A site that sets oily side chains beside a pair of aspartates and a proline-bearing tail poses a mixed chemical problem. A binder must cover nonpolar surface while leaving charged groups and exposed backbone with either water or a suitable partner. Here the target is a MoaD/ThiS family protein from Thermoprotei, and the binder is a nanobody. All structures and binding changes below are computed, not measured.

Target sequence: MTLIKFYGYYREKIGENSIEVRGAYTLQELLEKLKEELKEKKEILFEDGKLKRNILLAVNDDLVSLDNIAEVYISDKDTVSIMPLPSGG

Starting nanobody: QVQLQESGGGLVQAGGSLRLSCAASGTTRIPILSGWYRQAPGKEREFVATITSRGYTNYADSVKGRFTISRDNAKNTVYLQMNSLKPEDTAVYYCAVLLSVSQYTPYWGQGTQVTVSS

Residues are numbered sequentially along each chain, not by an antibody scheme. Each candidate makes one or more swaps in the parent, the best nanobody so far, and these carry forward only when the candidate becomes the new parent.

## Candidate 1

Q: Is predicted binding preserved, improved or reduced following I32F, Y104D and P106Y?

A: Greatly reduced. In the parent, Ile32 rests on target Leu63, Pro106 on target Pro86, and Tyr104 on target Met83 and Pro84, with a hydrogen bond to the latter's backbone. The candidate cannot be placed reliably on the target. Added bulk and charge may suit these nonpolar contacts poorly, but no single swap can be blamed.

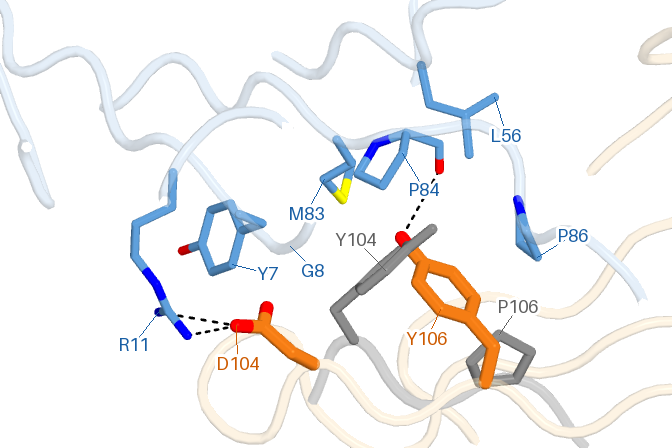
Y104D and P106Y near target Met83, Pro84 and Pro86, with old side chains gray, new ones orange and target residues blue. In every panel, a dashed line is a polar contact in that particular model; the description keeps to bonds found in a majority of the models.

## Candidate 2

Q: Is T52W with S53R a predicted gain, loss or neutral change for binding?

A: A gain, making this the new parent. In CDR2, Thr52 meets only target Leu63, whereas the broad tryptophan ring also covers Val64 and Ser65. Binder Ser53 has no lasting partner, but arginine forms salt bridges with target Asp61 and Asp62 and hydrogen-bonds to the Asp61 backbone. The backbone of binder Val101 also gains a hydrogen bond to Asp61. Wider packing and complementary charge may both contribute.

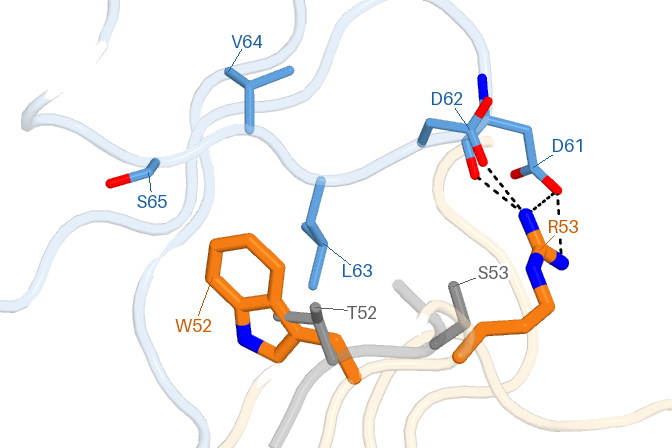
T52W and S53R beside target Asp61 through Ser65.

## Candidate 3

Q: How would I32K with W52V change the binder's engagement with the target?

A: It sharply weakens predicted engagement. Binder Lys32 trades isoleucine's packing on target Leu63 for bonds to Asp61 and Asp62, while binder Arg53 loses its hold on Asp61, suggesting that the positive side chains compete. Binder Val52 keeps target Leu63 but gives up Val64 and Ser65. New packing by binder Tyr56 and Val101 apparently fails to compensate.

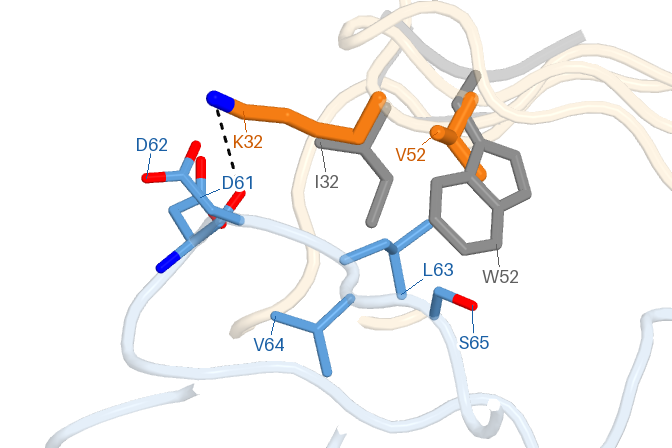
I32K and W52V beside target Asp61 through Ser65.

## Candidate 4

Q: Does Y104I give better predicted affinity than the parent has?

A: No, poorer. In CDR3, Tyr104 lies against target Tyr7, Met83 and Pro84 and hydrogen-bonds to the Pro84 backbone. Isoleucine, shorter and without a hydroxyl, keeps none of this, and binder Leu33 and Trp108 lose target Pro86. The tyrosine may therefore help seat the surrounding interface.

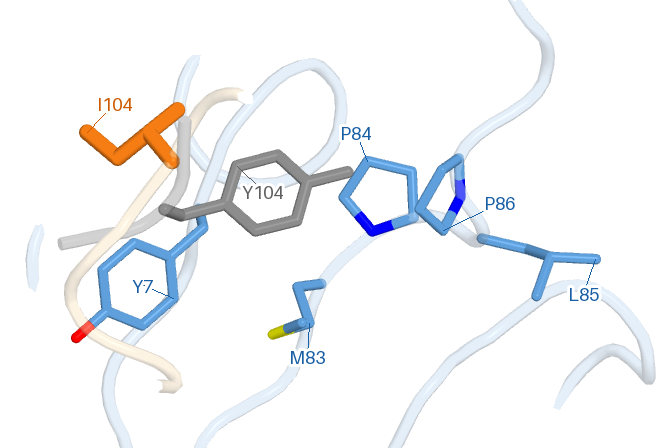
Y104I with target Tyr7 and Met83 through Pro86.

## Candidate 5

Q: Following S34D, W52T and R53S, how does the binder compare with the parent?

A: It is predicted to bind worse. Binder position 34 has no stable target contact either way. The other swaps restore the starting CDR2, surrendering the packing on target Val64 and Ser65 and the bonds to Asp61 and Asp62. That probably explains the decline, although binder Tyr56 picks up Ser65.

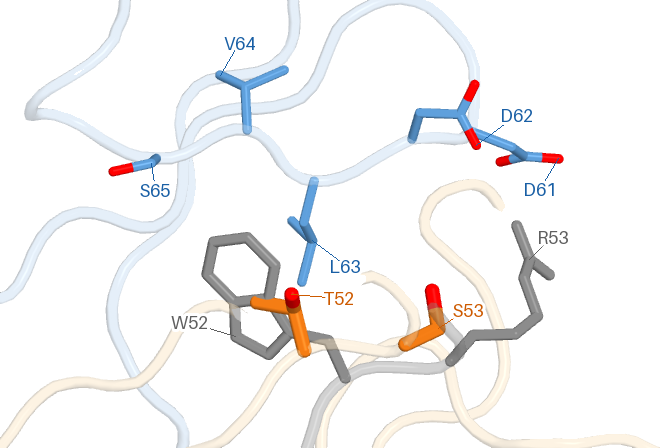
W52T and R53S beside target Asp61 through Ser65.

## Candidate 6

Q: Is modelled binding preserved, improved or reduced following R53K, L98F and S102R?

A: Greatly reduced. Binder Lys53 keeps the charge but not arginine's bonds to target Asp61 and Asp62, and binder Val101 loses its backbone hydrogen bond. In CDR3, Phe98 meets target Pro86 where leucine only grazes Met83, and Arg102, like serine, hardly reaches the target. Arginine's forked head may matter beyond its charge, though the swaps cannot be separated.

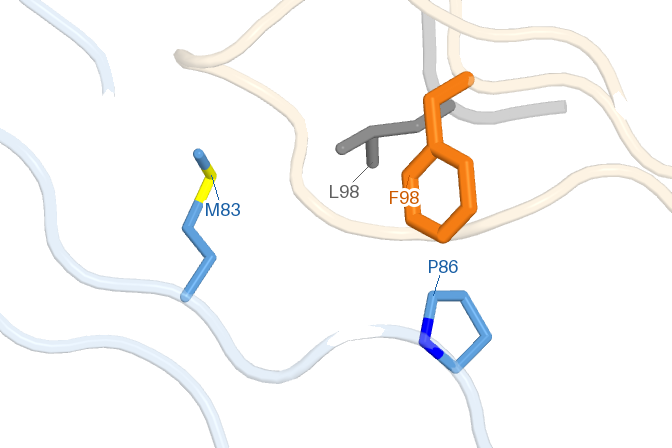
L98F with target Met83 and Pro86.

## Candidate 7

Q: Should V101I be labelled a gain, a loss or neutral for binding?

A: A predicted loss. Binder Val101 nestles against target Ala58, Asp61 and Met83. Isoleucine keeps these and adds target Tyr7, but the backbone hydrogen bond to Asp61 disappears. In this parent, the extra carbon may nudge the loop out of position.

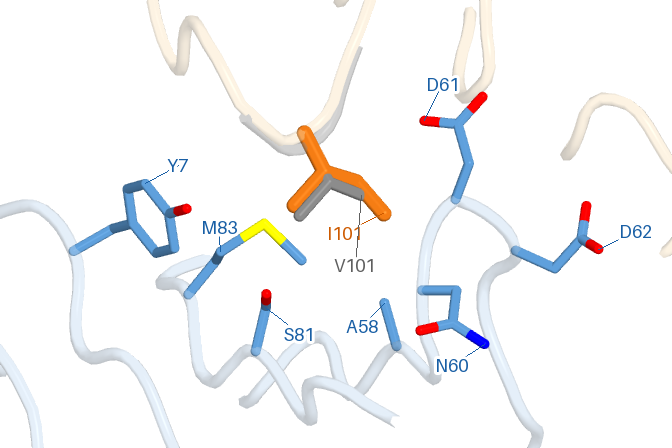
V101I among target Tyr7, Ala58, Asp61 and Met83.

## Candidate 8

Q: How would V101W with P106W change engagement with the target?

A: It greatly weakens modelled engagement. The parent's compact Val101 fits against target Ala58, Asp61 and Met83, and its Pro106 against target Pro86. Tryptophans may overcrowd these spots, but no trustworthy arrangement of the complex emerges to show it.

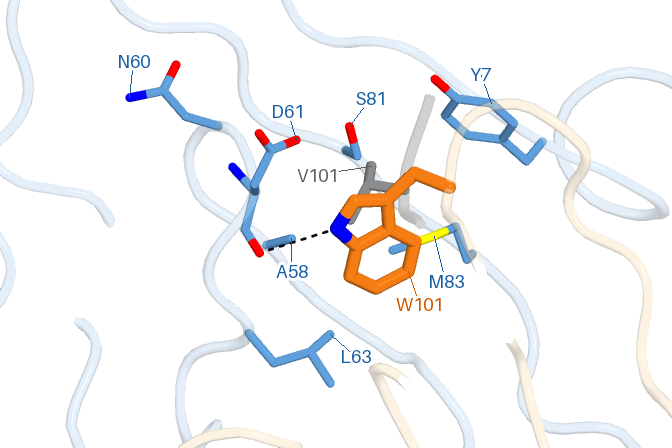
V101W among target Tyr7, Ala58, Asp61 and Met83.

## Candidate 9

Q: Do R54D and S100G give better affinity than the parent has?

A: No, about equal predicted affinity. Binder Arg54's hydrogen bond to the backbone of target Leu63 goes, as does binder Ser100's faint touch on target Asp61, and neither replacement finds a partner. Asp61 also loses its salt bridge to binder Arg53 and its hydrogen bond to binder Val101. The contacts do not explain why this costs so little.

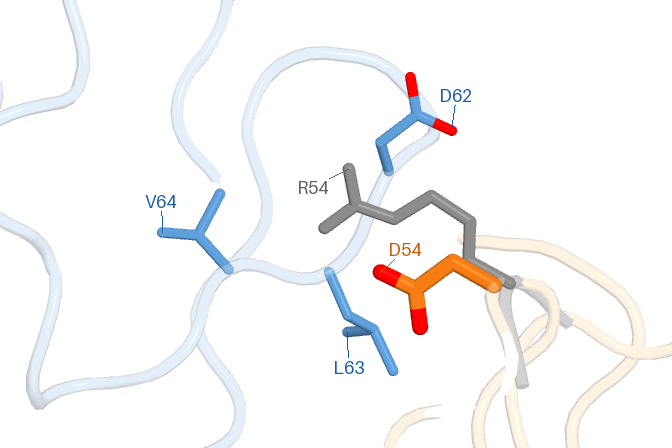
R54D beside target Asp62, Leu63 and Val64.

## Candidate 10

Q: Following L33Y, how does binding compare with the parent's?

A: The candidate is predicted to bind better and becomes the parent. In CDR1, Leu33 touches target Leu56, Leu63 and Pro86. Tyrosine retains these and extends to Leu85, while binder Arg54 settles against target Asp62. The larger, flat ring probably covers this nonpolar patch more fully.

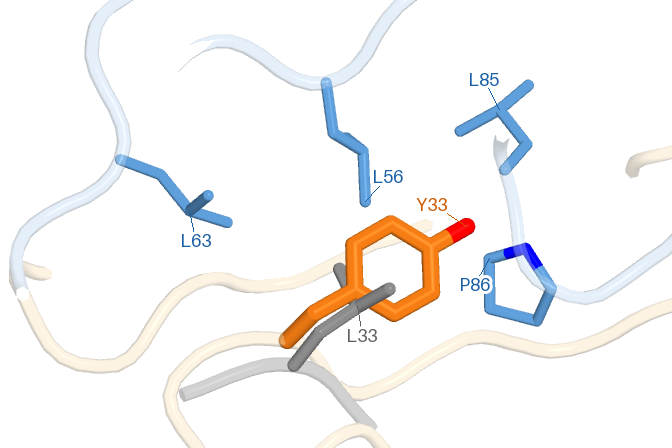
L33Y with target Leu56, Leu63, Leu85 and Pro86.

## Candidate 11

Q: Is computed binding preserved, improved or reduced following P106A?

A: Preserved. Alanine leans on target Pro86 as binder Pro106 does, so a small nonpolar side chain seems sufficient without the ring. The parent keeps its proline.

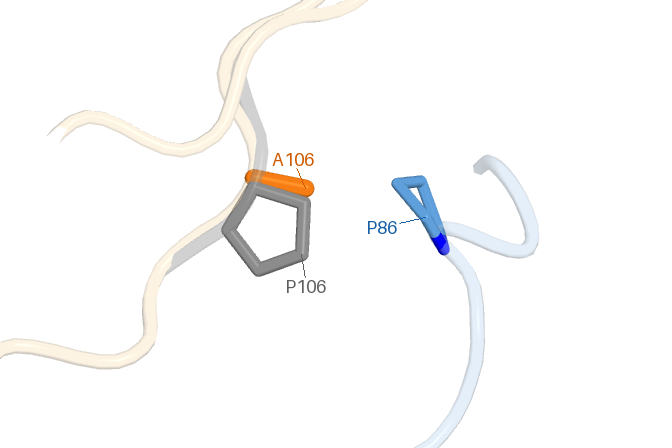
P106A beside target Pro86.

## Candidate 12

Q: Do I32V, L98I and Y104P amount to a gain, a loss or a neutral change in binding?

A: A predicted gain, and all three carry forward. Binder Ile98 sits against target Pro86, where leucine only skims Leu56 and Met83. Binder Pro104 keeps target Tyr7 and Met83 but drops tyrosine's contacts with Pro84, and shortening binder Ile32 loosens its touch on target Leu63. Binder Val101 exchanges target Tyr7 for Ala58. Proline may stiffen CDR3 in a useful shape, but the credit belongs to the set.

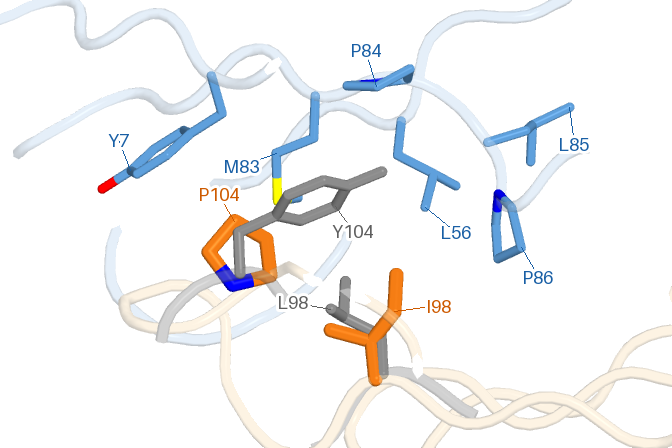
Y104P and L98I with target Tyr7, Leu56, Met83 and Pro86.

## Candidate 13

Q: How would S102N change the binder's engagement?

A: It leaves predicted engagement about unchanged. Serine and asparagine at this CDR3 position both merely brush target Tyr7, so there is probably little to gain or lose.

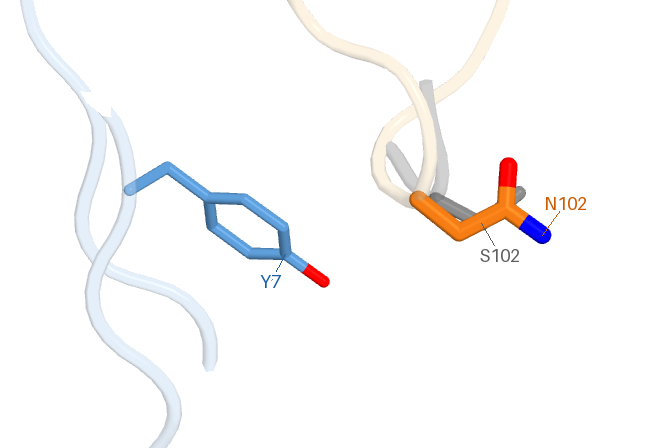
S102N beside target Tyr7.

## Candidate 14

Q: Do Y56G and P104I give better expected affinity than the parent has?

A: No, far poorer. Binder Ile104 meets target Tyr7 and Met83 just as proline does. Glycine removes binder Tyr56's light touch on target Ser65, and binder Val101 loses target Ala58. These modest changes hardly explain so large a drop, though both swaps could make their loops more flexible.

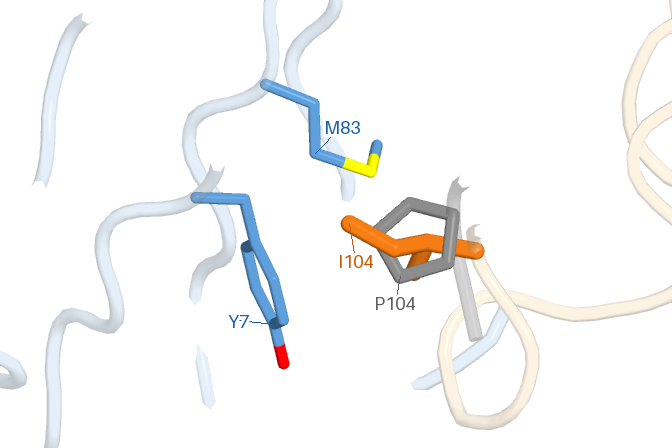
P104I with target Tyr7 and Met83.

## Candidate 15

Q: Following R53L and I98F, how does the binder compare with the parent?

A: It is predicted to bind far worse. Binder Phe98 adds target Leu56 to isoleucine's contact with Pro86. Uncharged binder Leu53, however, cannot replace arginine's bonds to target Asp61 and Asp62, and binder Val101 loses its backbone hydrogen bond. The lost polar network is a plausible cause, but phenylalanine's bulk may also hurt.

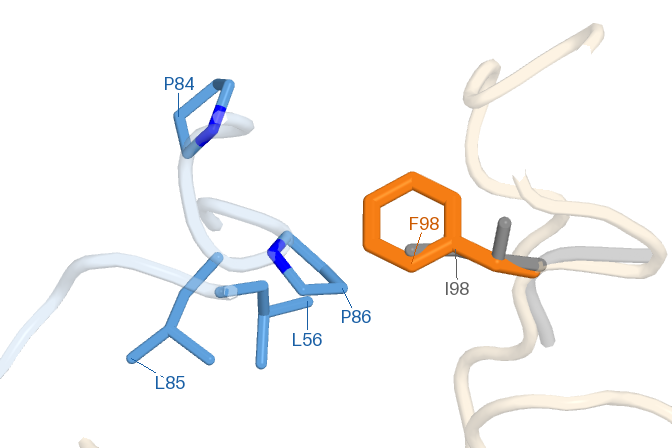
I98F with target Leu56 and Pro84 through Pro86.

## Candidate 16

Q: Is predicted binding preserved, improved or reduced following Y33M, R53Y and S100W?

A: Greatly reduced. The swaps remove the ring covering the target's leucines and Pro86, take away the charge facing its Asp61 and Asp62, and add bulk where binder Ser100 just reaches Asp61. Any could contribute, and the modelled complex is too uncertain to reveal new contacts.

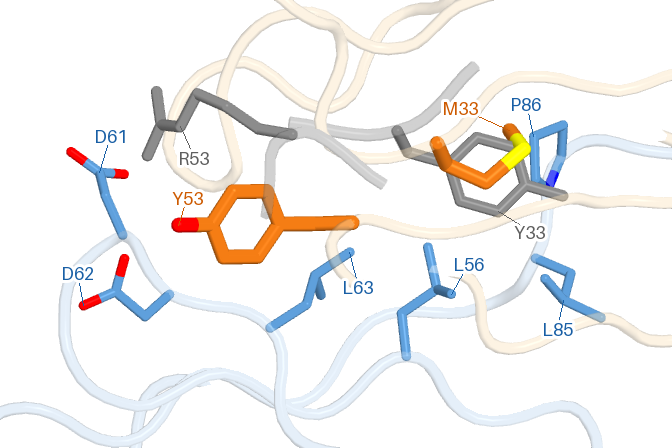
Y33M and R53Y with target Leu56, Asp61, Asp62, Leu63, Leu85 and Pro86.

## Candidate 17

Q: Is A96E with S100Y a gain, a loss or neutral for binding?

A: A large predicted loss. Binder Ala96 lies against target Pro86, while binder Ser100 grazes target Asp61. Glutamate would bring size and charge into a nonpolar contact, and tyrosine might crowd the loop. Both ideas are conjecture, since the candidate finds no dependable binding position.

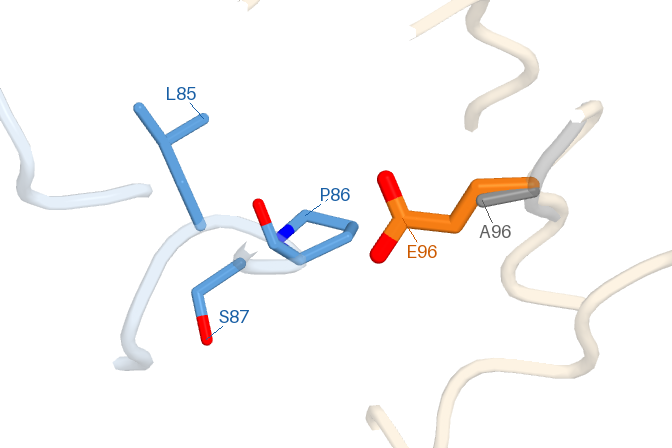
A96E, laid onto the parent's pose, near target Leu85, Pro86 and Ser87.

## Candidate 18

Q: How would W52T change engagement with the target?

A: It weakens computed engagement. Binder Thr52 holds target Leu63 but lacks tryptophan's reach to Val64 and Ser65, and binder Tyr56 again takes up Ser65. Because this swap comes alone, it supports a contribution from the large ring itself.

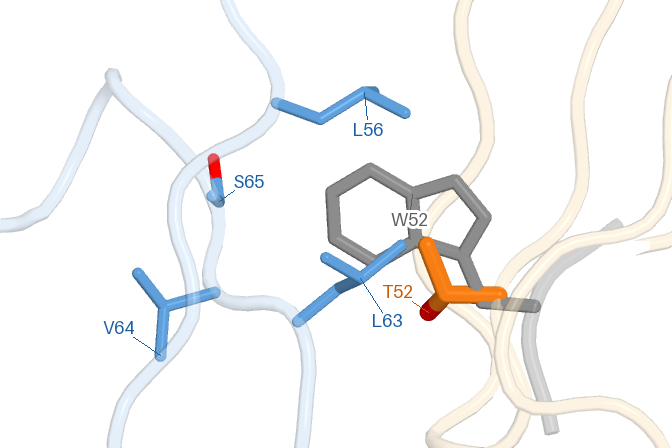
W52T with target Leu56, Leu63, Val64 and Ser65.

## Candidate 19

Q: Does V101I give better affinity than the present parent has?

A: No, about equal predicted affinity, so valine stays. Binder Ile101 keeps target Ala58, Asp61 and Met83 and adds Leu63. Its backbone hydrogen bond to Asp61 goes, along with binder Arg53's salt bridge to that residue. The same swap is a loss in candidate 7, so its cost seems to depend on the surrounding residues.

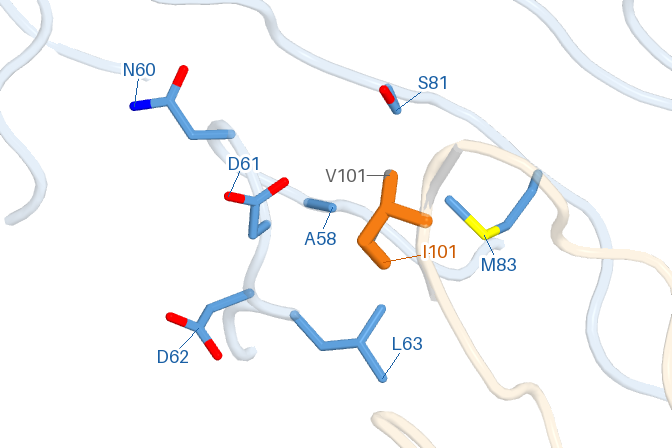
V101I among target Ala58, Asp61, Leu63 and Met83.

## What the target wants

The best design is candidate 12, predicted to bind far better than the start through a confidently modelled interface. It carries I32V, L33Y, T52W, S53R, L98I and Y104P.

Final nanobody: QVQLQESGGGLVQAGGSLRLSCAASGTTRIPVYSGWYRQAPGKEREFVATIWRRGYTNYADSVKGRFTISRDNAKNTVYLQMNSLKPEDTAVYYCAVILSVSQPTPYWGQGTQVTVSS

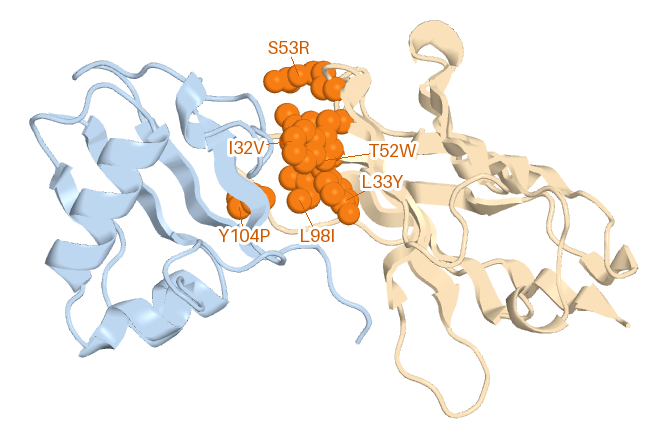
The whole final complex, with the target pale blue, the binder pale orange and side chains changed from the start as orange spheres.

The predictions favor broad aromatic side chains over the target's leucines: binder Tyr33 across target Leu56, Leu63, Leu85 and Pro86, and binder Trp52 along target Leu63 to Ser65. Single swaps support both. Opposite target Asp61 and Asp62 they favor binder Arg53. Every candidate replacing it fares worse, although it never changes alone.

In CDR3 they favor compact nonpolar residues: Ala96, Ile98 and proline or alanine at 106 around target Pro86, Val101 against target Ala58 and Met83, and Pro104, with its accompanying swaps, against target Tyr7 and Met83. The binder's framework Tyr37, Arg45 and Trp108 also hold the target's tail, but are untested.

The predictions argue against shrinking binder Trp52 or placing isoleucine at binder position 104. Less certainly, because the evidence comes from combined swaps, they disfavor lysine at binder positions 32 and 53, acids at 96 and 104, and large rings at 98, 100, 101 and 106.